Client: The target is cysteine dioxygenase from Thermomonosporaceae: MVPDLTMRGQDDPHGRTITARPPTVGQLAARVRDLAARPSDWWRRVVFDDAGPVHVPLDAPDGVRLWLTTWPPGHGATVHGQVSTLLAGELAEVAIAADGVTERPLRANRVRVHGGPQTLTNPGPAFAVSLHAA

The starting minibinder is: SREALLARLKELVRERIREEDGRRVTVEGVLIARGPEGGKITVFAFARDEEDPDDDPVRFFQFTLEEIAR

Predicted complex (target, then binder):
Amino acid sequence: MVPDLTMRGQDDPHGRTITARPPTVGQLAARVRDLAARPSDWWRRVVFDDAGPVHVPLDAPDGVRLWLTTWPPGHGATVHGQVSTLLAGELAEVAIAADGVTERPLRANRVRVHGGPQTLTNPGPAFAVSLHAA
Amino acid sequence: SREALLARLKELVRERIREEDGRRVTVEGVLIARGPEGGKITVFAFARDEEDPDDDPVRFFQFTLEEIAR
């Protein structure tokens, strides 16, 4: 039995099949980075609500979900995106480890990649705004 | 009258950014949010730095209404 050296990364008797696929993490990150650099395309969609985080969907190609989230001070939520970036204010990822709870700040002008759902919280005194993709 | 209020807020924000940051900006828009538990009114501004060499450098600024109304 000889493996197919042209492996496509999918399972199959002959190796992987090339079909339409969800966007890669890199494609999602690039789209988020590009949109974050053009607030003119999204700032009018921003919605604030002091009762809790608000998720506002943005126009996106088939198979991609893009959205903004606004966060009142002290509020948090679990987000199911693969990538995120901070647009305004402060936001931190809360992680539960064996020895306690840690917070890792998101940084403006950087895209963070997530391996699964993440809990984000606004530790700052003002609203935060973030951009997400899946 | 809503348009007049927004125009006035844009002018106040523009002047505040110049005073605090030394930047000359065009304010593209402002948004107003009331903070939790009846807190202060926050003004968010989306402004373009007139001297930034990038094509579309809209920036985000955040103030309380009291800060910019002085």
């Amino acid at each position: 039995m000889v493996p197919d050296l042209t492996m496509r990364g999918q399972d199959d008797p002959h190796g992987r099949t090339i079909t339409a696929r969800p966007p890669t993490v890199g494609q999602l990150a690039a789209r988020v980075r590009d949109l974050a650099a053009r607030p003119s395309d999204w700032w009018r969609r921003v919605v604030f609500d002091d009762a809790g985080p608000v998720h506002v969907p943005l126009d996106a190609p088939d198979g991609v979900r893009l959205w903004l989230t606004t966060w009142p001070p002290g509020h948090g939520a679990t987000v199911h995106g693969q990538v995120s970036t901070l647009l305004a204010g402060e936001l931190a990822e809360v992680a539960i480890a064996a020895d306690g709870v840690t917070e890792r700040p998101l940084r403006a002008n950087r895209v963070r990649v997530h391996g699964g759902p993440q809990t984000l919280t606004n530790p700052g005194p003002a609203f935060a705004v973030s951009l997400h993709a899946a | 009258s809503r348009e007049a209020l927004l125009a006035r807020l844009k002018e106040l924000v523009r002047e505040r950014i110049r005073e605090e940051d030394g930047r000359r900006v065009t304010v593209e828009g402002v948004l107003i949010a009331r903070g939790p538990e009846g807190g202060k009114i926050t003004v968010f501004a989306f402004a373009r730095d007139e001297e930034d060499p990038d094509d579309d450098p809209v920036r985000f600024f955040q103030f309380t209404l009291e800060e910019i109304a002085r």

Consultant: Every structure and binding outcome here is a prediction about the interface, with no experiment behind it.

Client: Binder Phe44, on strand 2, rests against target Phe48 and Phe127. What does Phe44Pro do?

Consultant: The mutant is predicted to bind worse, and it has no reliable placement on the target. Proline removes the aromatic ring and a backbone NH, so it probably costs both packing and strand regularity.

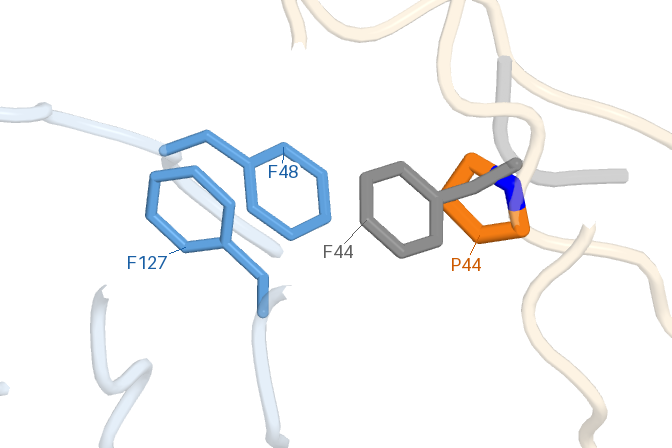
Phe44Pro beside target Phe48 and Phe127, with the old side chain gray, the new one orange and target residues blue. Each close-up shows one of several predicted models, with close polar atoms joined by dashes; the text follows the consensus of the predictions, so the two can differ.

Client: What about Arg34Tyr, Phe44Trp and Val58Asp together? Arg34 on strand 1 grazes target Asp50 and Phe127, Phe44 meets the two target phenylalanines, and Val58 on strand 3 touches target Pro39.

Consultant: Predicted affinity is lower, and the binding position becomes uncertain. A bulkier ring or a charge in a nonpolar contact could be responsible, but the effects cannot be separated.

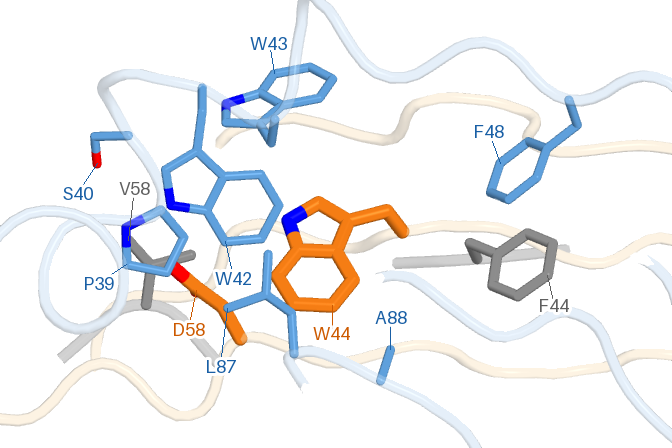
Phe44Trp and Val58Asp, laid onto the parent's pose near target Pro39, Trp43 and Phe48.

Client: And Val58Pro alone, at that contact with target Pro39?

Consultant: Predicted binding is reduced. No dependable complex emerges, perhaps because proline distorts strand 3.

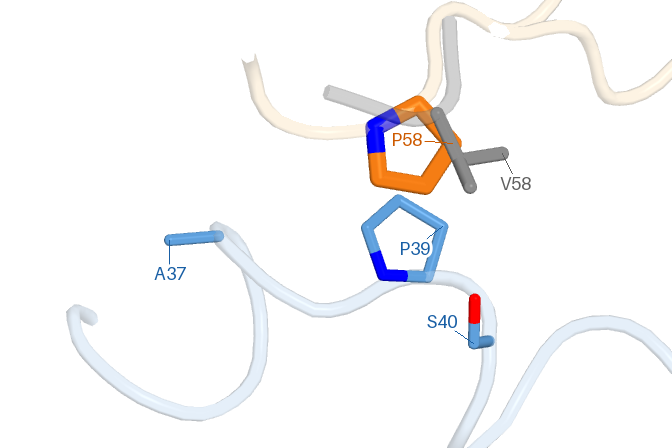
Val58Pro, laid onto the parent's pose by target Ala37, Pro39 and Ser40.

Client: How does Val58Leu fare in the same spot?

Consultant: Predicted binding is essentially unchanged, so the starting design remains the parent. Leucine keeps target Pro39 and also reaches Ser40, suggesting room for a slightly longer aliphatic side chain but little reward for it.

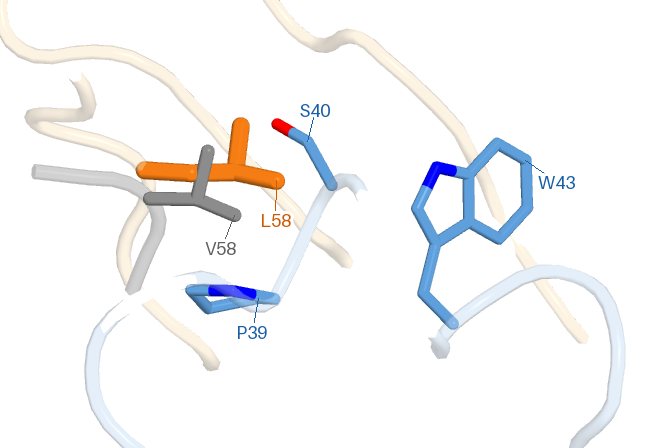
Val58Leu with target Pro39, Ser40 and Trp43.

Client: Binder Leu31, on strand 1, lies against target Trp43 and Phe48. What happens with Leu31Arg?

Consultant: This mutant is predicted to bind better and becomes the parent. Arginine keeps both aromatic contacts and adds a hydrogen bond to the backbone of target Arg44. Its long stem apparently stands in for leucine while its tip finds a polar partner.

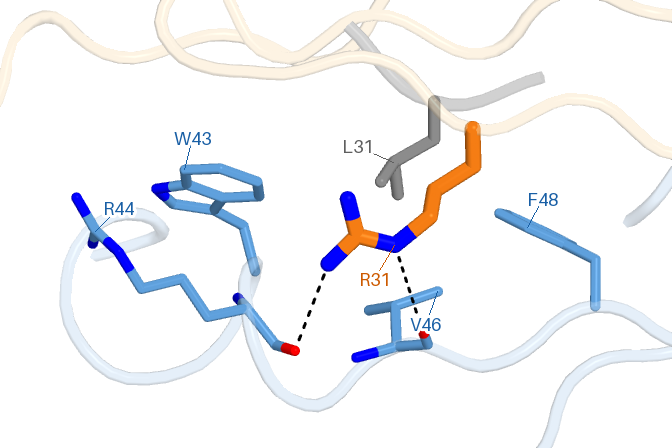
Leu31Arg with target Trp43, Arg44, Val46 and Phe48.

Client: In this parent, loop residue Pro36 touches target Pro72 and Pro73, and Phe46 on strand 2 touches target Trp43 and Val46. Gln62 on strand 3 lies against target Phe127 and hydrogen-bonds to its backbone. What of Pro36Asn, Phe46Tyr and Gln62Leu?

Consultant: The combination is a poorer predicted binder. Asn36 hydrogen-bonds to target His75 and the Asp50 backbone, Tyr46 meets target Pro39 and Trp43, and Leu62 meets target Ala88. The binder shifts, bringing its Thr42 onto target Ala126 and Phe127, but Arg31 loses its hydrogen bond and Phe44 leaves target Phe127. The losses may outweigh the gains.

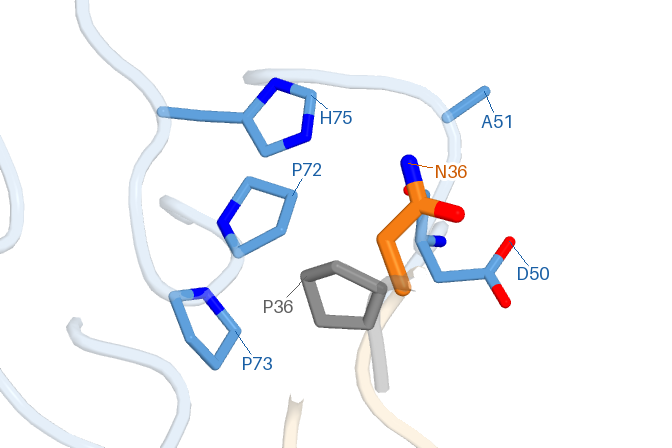
Pro36Asn with target Asp50, Pro72, Pro73 and His75.

Client: Binder Asp56, on strand 3, sits against target Arg38, Pro39 and Ser40, hydrogen-bonding to the serine's backbone and side chain. What does Asp56Val do?

Consultant: Predicted affinity is far lower, with no trustworthy bound arrangement. Aspartate is well suited to accepting hydrogen bonds near the start of a helix, and valine's inability to do so is a likely cause.

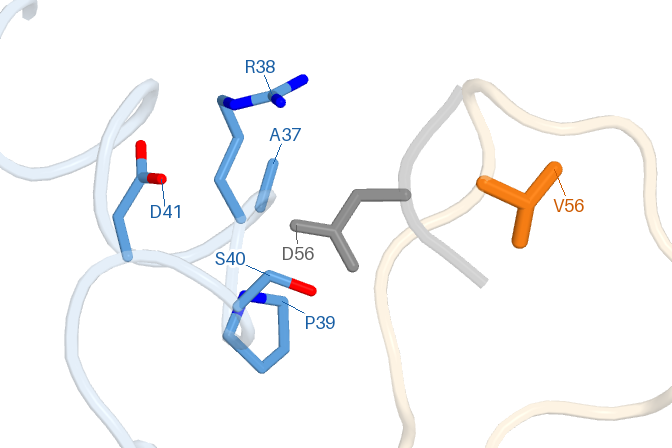
Asp56Val, laid onto the parent's pose by target Arg38, Pro39 and Ser40.

Client: Suppose Asp56Val comes with Phe46Leu and Val58Pro, also altering the contacts with target Trp43, Val46 and Pro39?

Consultant: That mutant is predicted to bind worse. Leu46 lies against target Pro39 and Trp43, Val56 has no lasting contact, and Pro58 only skims target Pro39 and Ser40. Binder Gln62 also loses its hydrogen bond. The contacts do not explain why the drop is smaller than with Asp56Val alone.

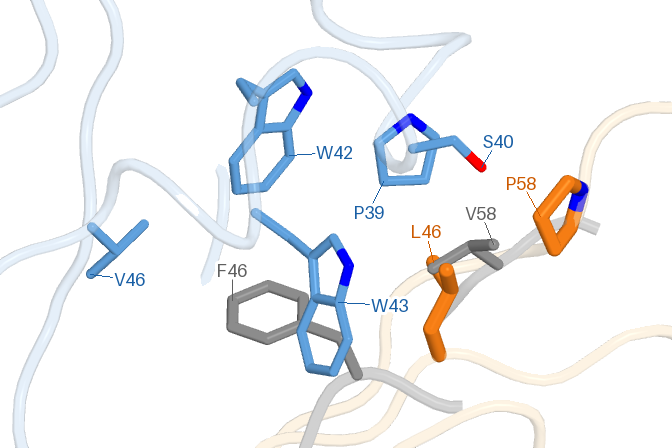
Phe46Leu and Val58Pro with target Pro39, Ser40, Trp43 and Val46.

Client: Binder Arg34 only brushes target Asp50 and Phe127. How about Arg34Trp?

Consultant: The replacement is predicted to be harmful. Tryptophan hardly reaches target Asp50, and binder Pro36 loses target Pro72. The large ring seems to find no useful surface.

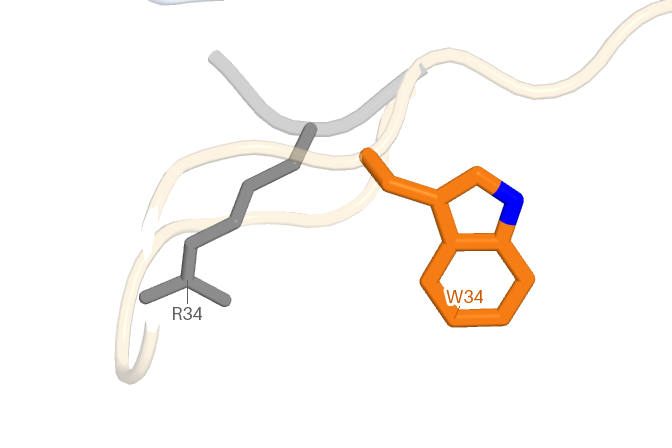
Arg34Trp, with the parent laid onto the new pose and no target residue close enough to draw.

Client: What if Asp56His replaces the aspartate that bonds to target Ser40?

Consultant: Predicted binding is reduced. Histidine makes no consistent target contact, and binder Phe46 loses target Val46. Although histidine can form hydrogen bonds, its shape and lack of negative charge probably make it a poor substitute here.

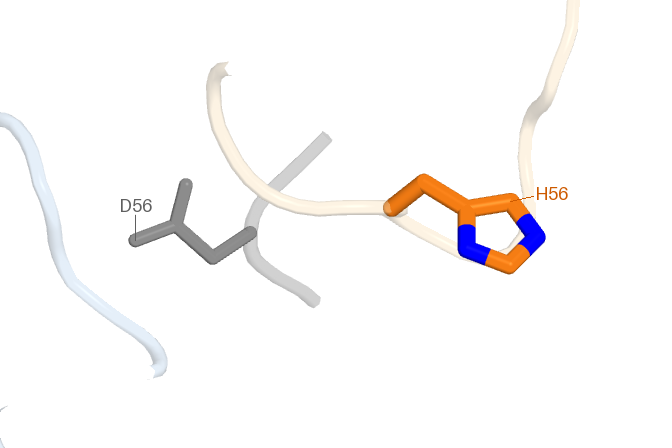
Asp56His, with the parent laid onto the new pose and no target residue near enough to show.

Client: Ala33 on strand 1 touches target Phe127, Arg34 is at the fringe, and Phe44 covers target Phe48 and Phe127. What do Ala33Val, Arg34Phe and Phe44Gln give?

Consultant: They give a far poorer predicted binder, which cannot be placed with confidence. A polar glutamine facing two aromatic rings is a plausible cause, though either other replacement may contribute.

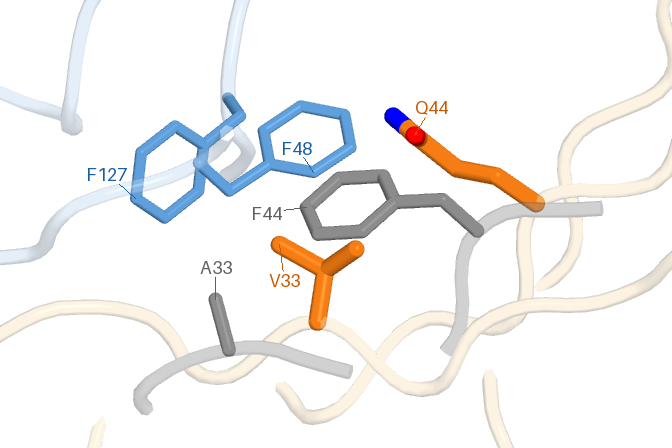
Phe44Gln and Ala33Val with target Phe48 and Phe127.

Client: Consider Arg31His, Gly35Ala and Pro36Asn. Arg31 engages target Trp43, Phe48 and the Arg44 backbone. In the binder's loop, Gly35 skims target Asp50 and Phe127, and Pro36 meets target Pro72 and Pro73.

Consultant: Predicted binding is greatly reduced, leaving no clear docking position. Histidine lacks arginine's reach, and replacing glycine and proline may reshape the loop, but no single cause is isolated.

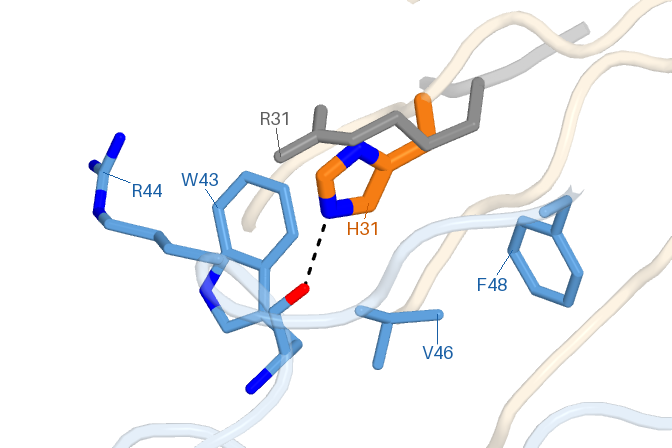
Arg31His with target Trp43, Arg44, Val46 and Phe48.

Client: What does Asp56Gln do at the contact with target Arg38, Pro39 and Ser40?

Consultant: It is predicted to bind far worse, and the complex is poorly defined. Taken with valine and histidine, this suggests that the parent depends on aspartate's short reach and charge, beyond mere polarity.

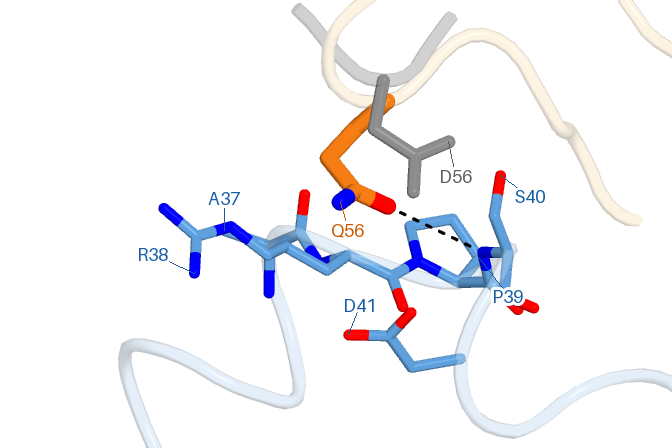
Asp56Gln with target Arg38, Pro39 and Ser40.

Client: And Arg34His, where arginine lightly touches target Asp50 and Phe127?

Consultant: Predicted affinity is lower. Histidine makes the same faint contacts. Binder Phe44 gains target Ala88 and Val129, and Phe60 gains target Leu87, while Gln62 stops packing against target Phe127. These changes offer no clear explanation.

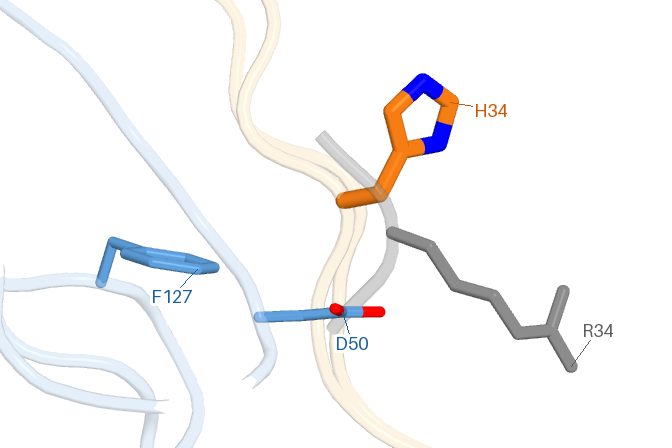
Arg34His with target Asp50 and Phe127.

Client: Binder Pro57, on strand 3, has no stable contact with the target. What comes of Pro57Phe?

Consultant: Predicted affinity is far higher, and this mutant becomes the parent. Phenylalanine itself only grazes target Pro39, but the binder shifts. Arg34 now forms a salt bridge with target Asp50 and rests on Pro73, while Arg31 moves its hydrogen bond from the backbone of target Arg44 to that of Trp43. The benefit is probably indirect: removing proline may let strand 3 settle into a better fit.

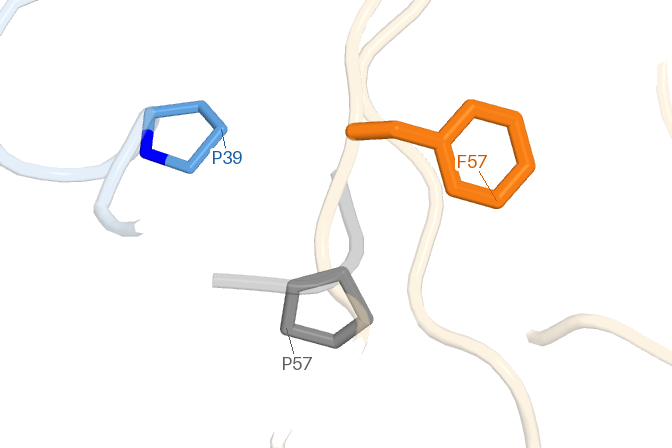
Pro57Phe near target Pro39, with the preceding parent laid onto the new pose.

Client: Binder Val58 now touches target Pro39 and Trp42. How does Val58Pro fare in this parent?

Consultant: It is predicted to be very harmful, with no convincing bound position. As before, proline probably disrupts the strand that presents this side chain.

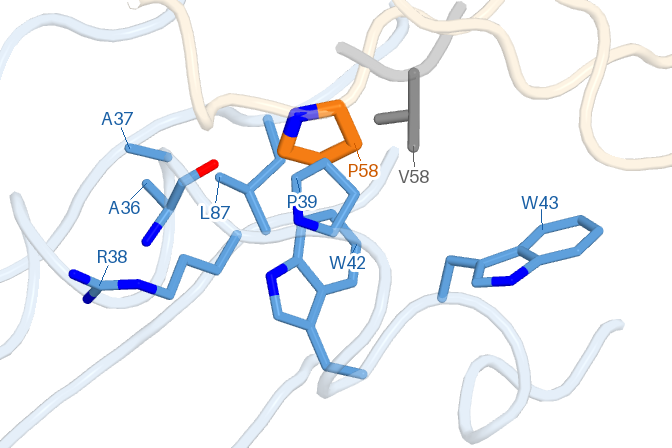
Val58Pro, laid onto the parent's pose near target Pro39, Trp42 and Leu87.

Client: Binder Phe60, on strand 3, contacts target Phe48, Ala88, Ala126, Phe127, Ala128 and Val129. What about Phe60Leu?

Consultant: The mutant is predicted to bind far worse. Its placement is unreliable, which suggests that leucine, though hydrophobic, cannot fill this broad nonpolar site as the flat ring does.

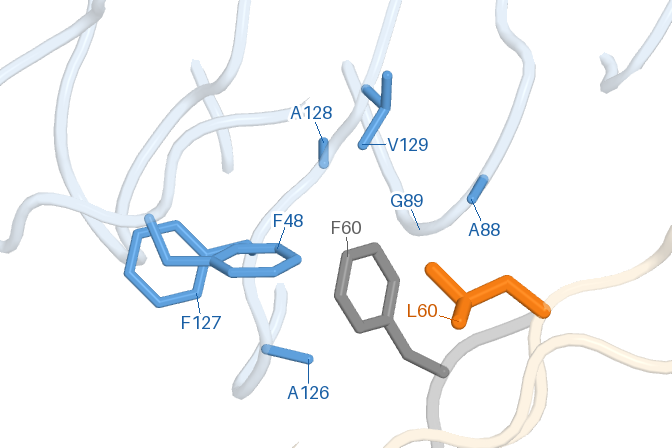
Phe60Leu, laid onto the parent's pose among target Phe48, Ala88, Phe127 and Val129.

Client: What does Val58Tyr do against target Pro39 and Trp42?

Consultant: Predicted binding is sharply reduced. Tyrosine keeps both contacts and adds target Leu87, but binder Phe60 loses target Ala126, and Arg31's hydrogen bond returns to target Arg44. The ring may be too bulky to let its neighbors sit well.

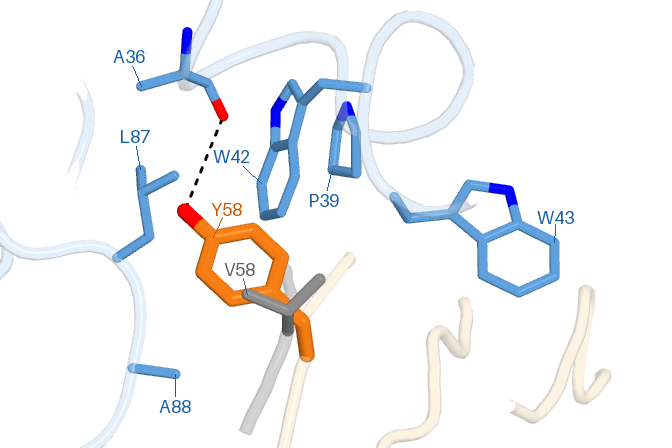
Val58Tyr with target Pro39, Trp42 and Leu87.

Client: Binder Phe44 now meets target Trp43, Val46, Phe48 and Val129. Phe46 meets target Pro39, Ser40 and Trp43, and Gln62 just brushes target Pro125. What about Phe44Met, Phe46Leu and Gln62Ile?

Consultant: Predicted binding is improved, and all three are kept. Met44 retains target Trp43, Val46 and Phe48, Leu46 keeps its predecessor's partners, and Ile62 settles against target Pro125. Binder Thr42 gains target Ala126, while Val58 loses target Pro39. These nonpolar side chains may fit the surface more closely, but the credit belongs to the set.

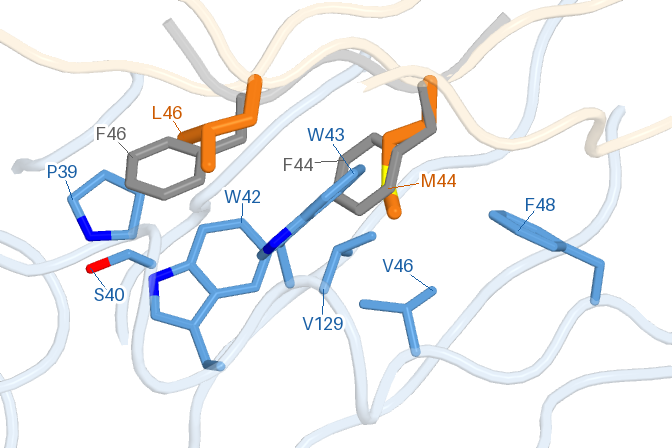
Phe44Met and Phe46Leu with target Pro39, Trp43, Val46 and Phe48.

Client: Which design is best overall?

Consultant: The one carrying Leu31Arg, Phe44Met, Phe46Leu, Pro57Phe and Gln62Ile, which is predicted to bind far better than the start, with a confidently modelled interface: SREALLARLKELVRERIREEDGRRVTVEGVRIARGPEGGKITVMALARDEEDPDDDFVRFFIFTLEEIAR

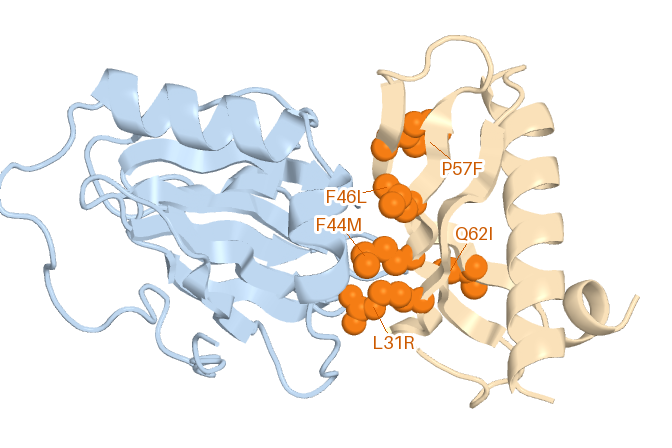
The final complex, with the target pale blue, the binder pale orange and side chains that differ from the start as orange spheres.

Client: So what does this target want from a binder?

Consultant: The predictions favor a sheet with a nonpolar face and a few well-placed polar groups. Binder position 60 needs a broad ring like phenylalanine for the patch around target Phe48, Ala88 and Phe127, with binder Ala33 alongside. Met44 and Leu46 cover the region around target Trp43, and Thr42 and Ile62 meet target Ala126 and Pro125. Position 58 suits a modest aliphatic side chain near target Trp42.

Among the binder's polar residues, they favor Arg31, which lies on target aromatics while bonding to the backbone, and Arg34, which pairs with target Asp50. Aspartate is preferred at 56 over every alternative tried, although in the final design it rests on target Pro39 without the earlier hydrogen bonds.

They favor phenylalanine over proline at binder position 57 and argue against proline at 44 or 58. They also disfavor tyrosine at 58, tryptophan or histidine at 34, and shrinking Phe60 to leucine.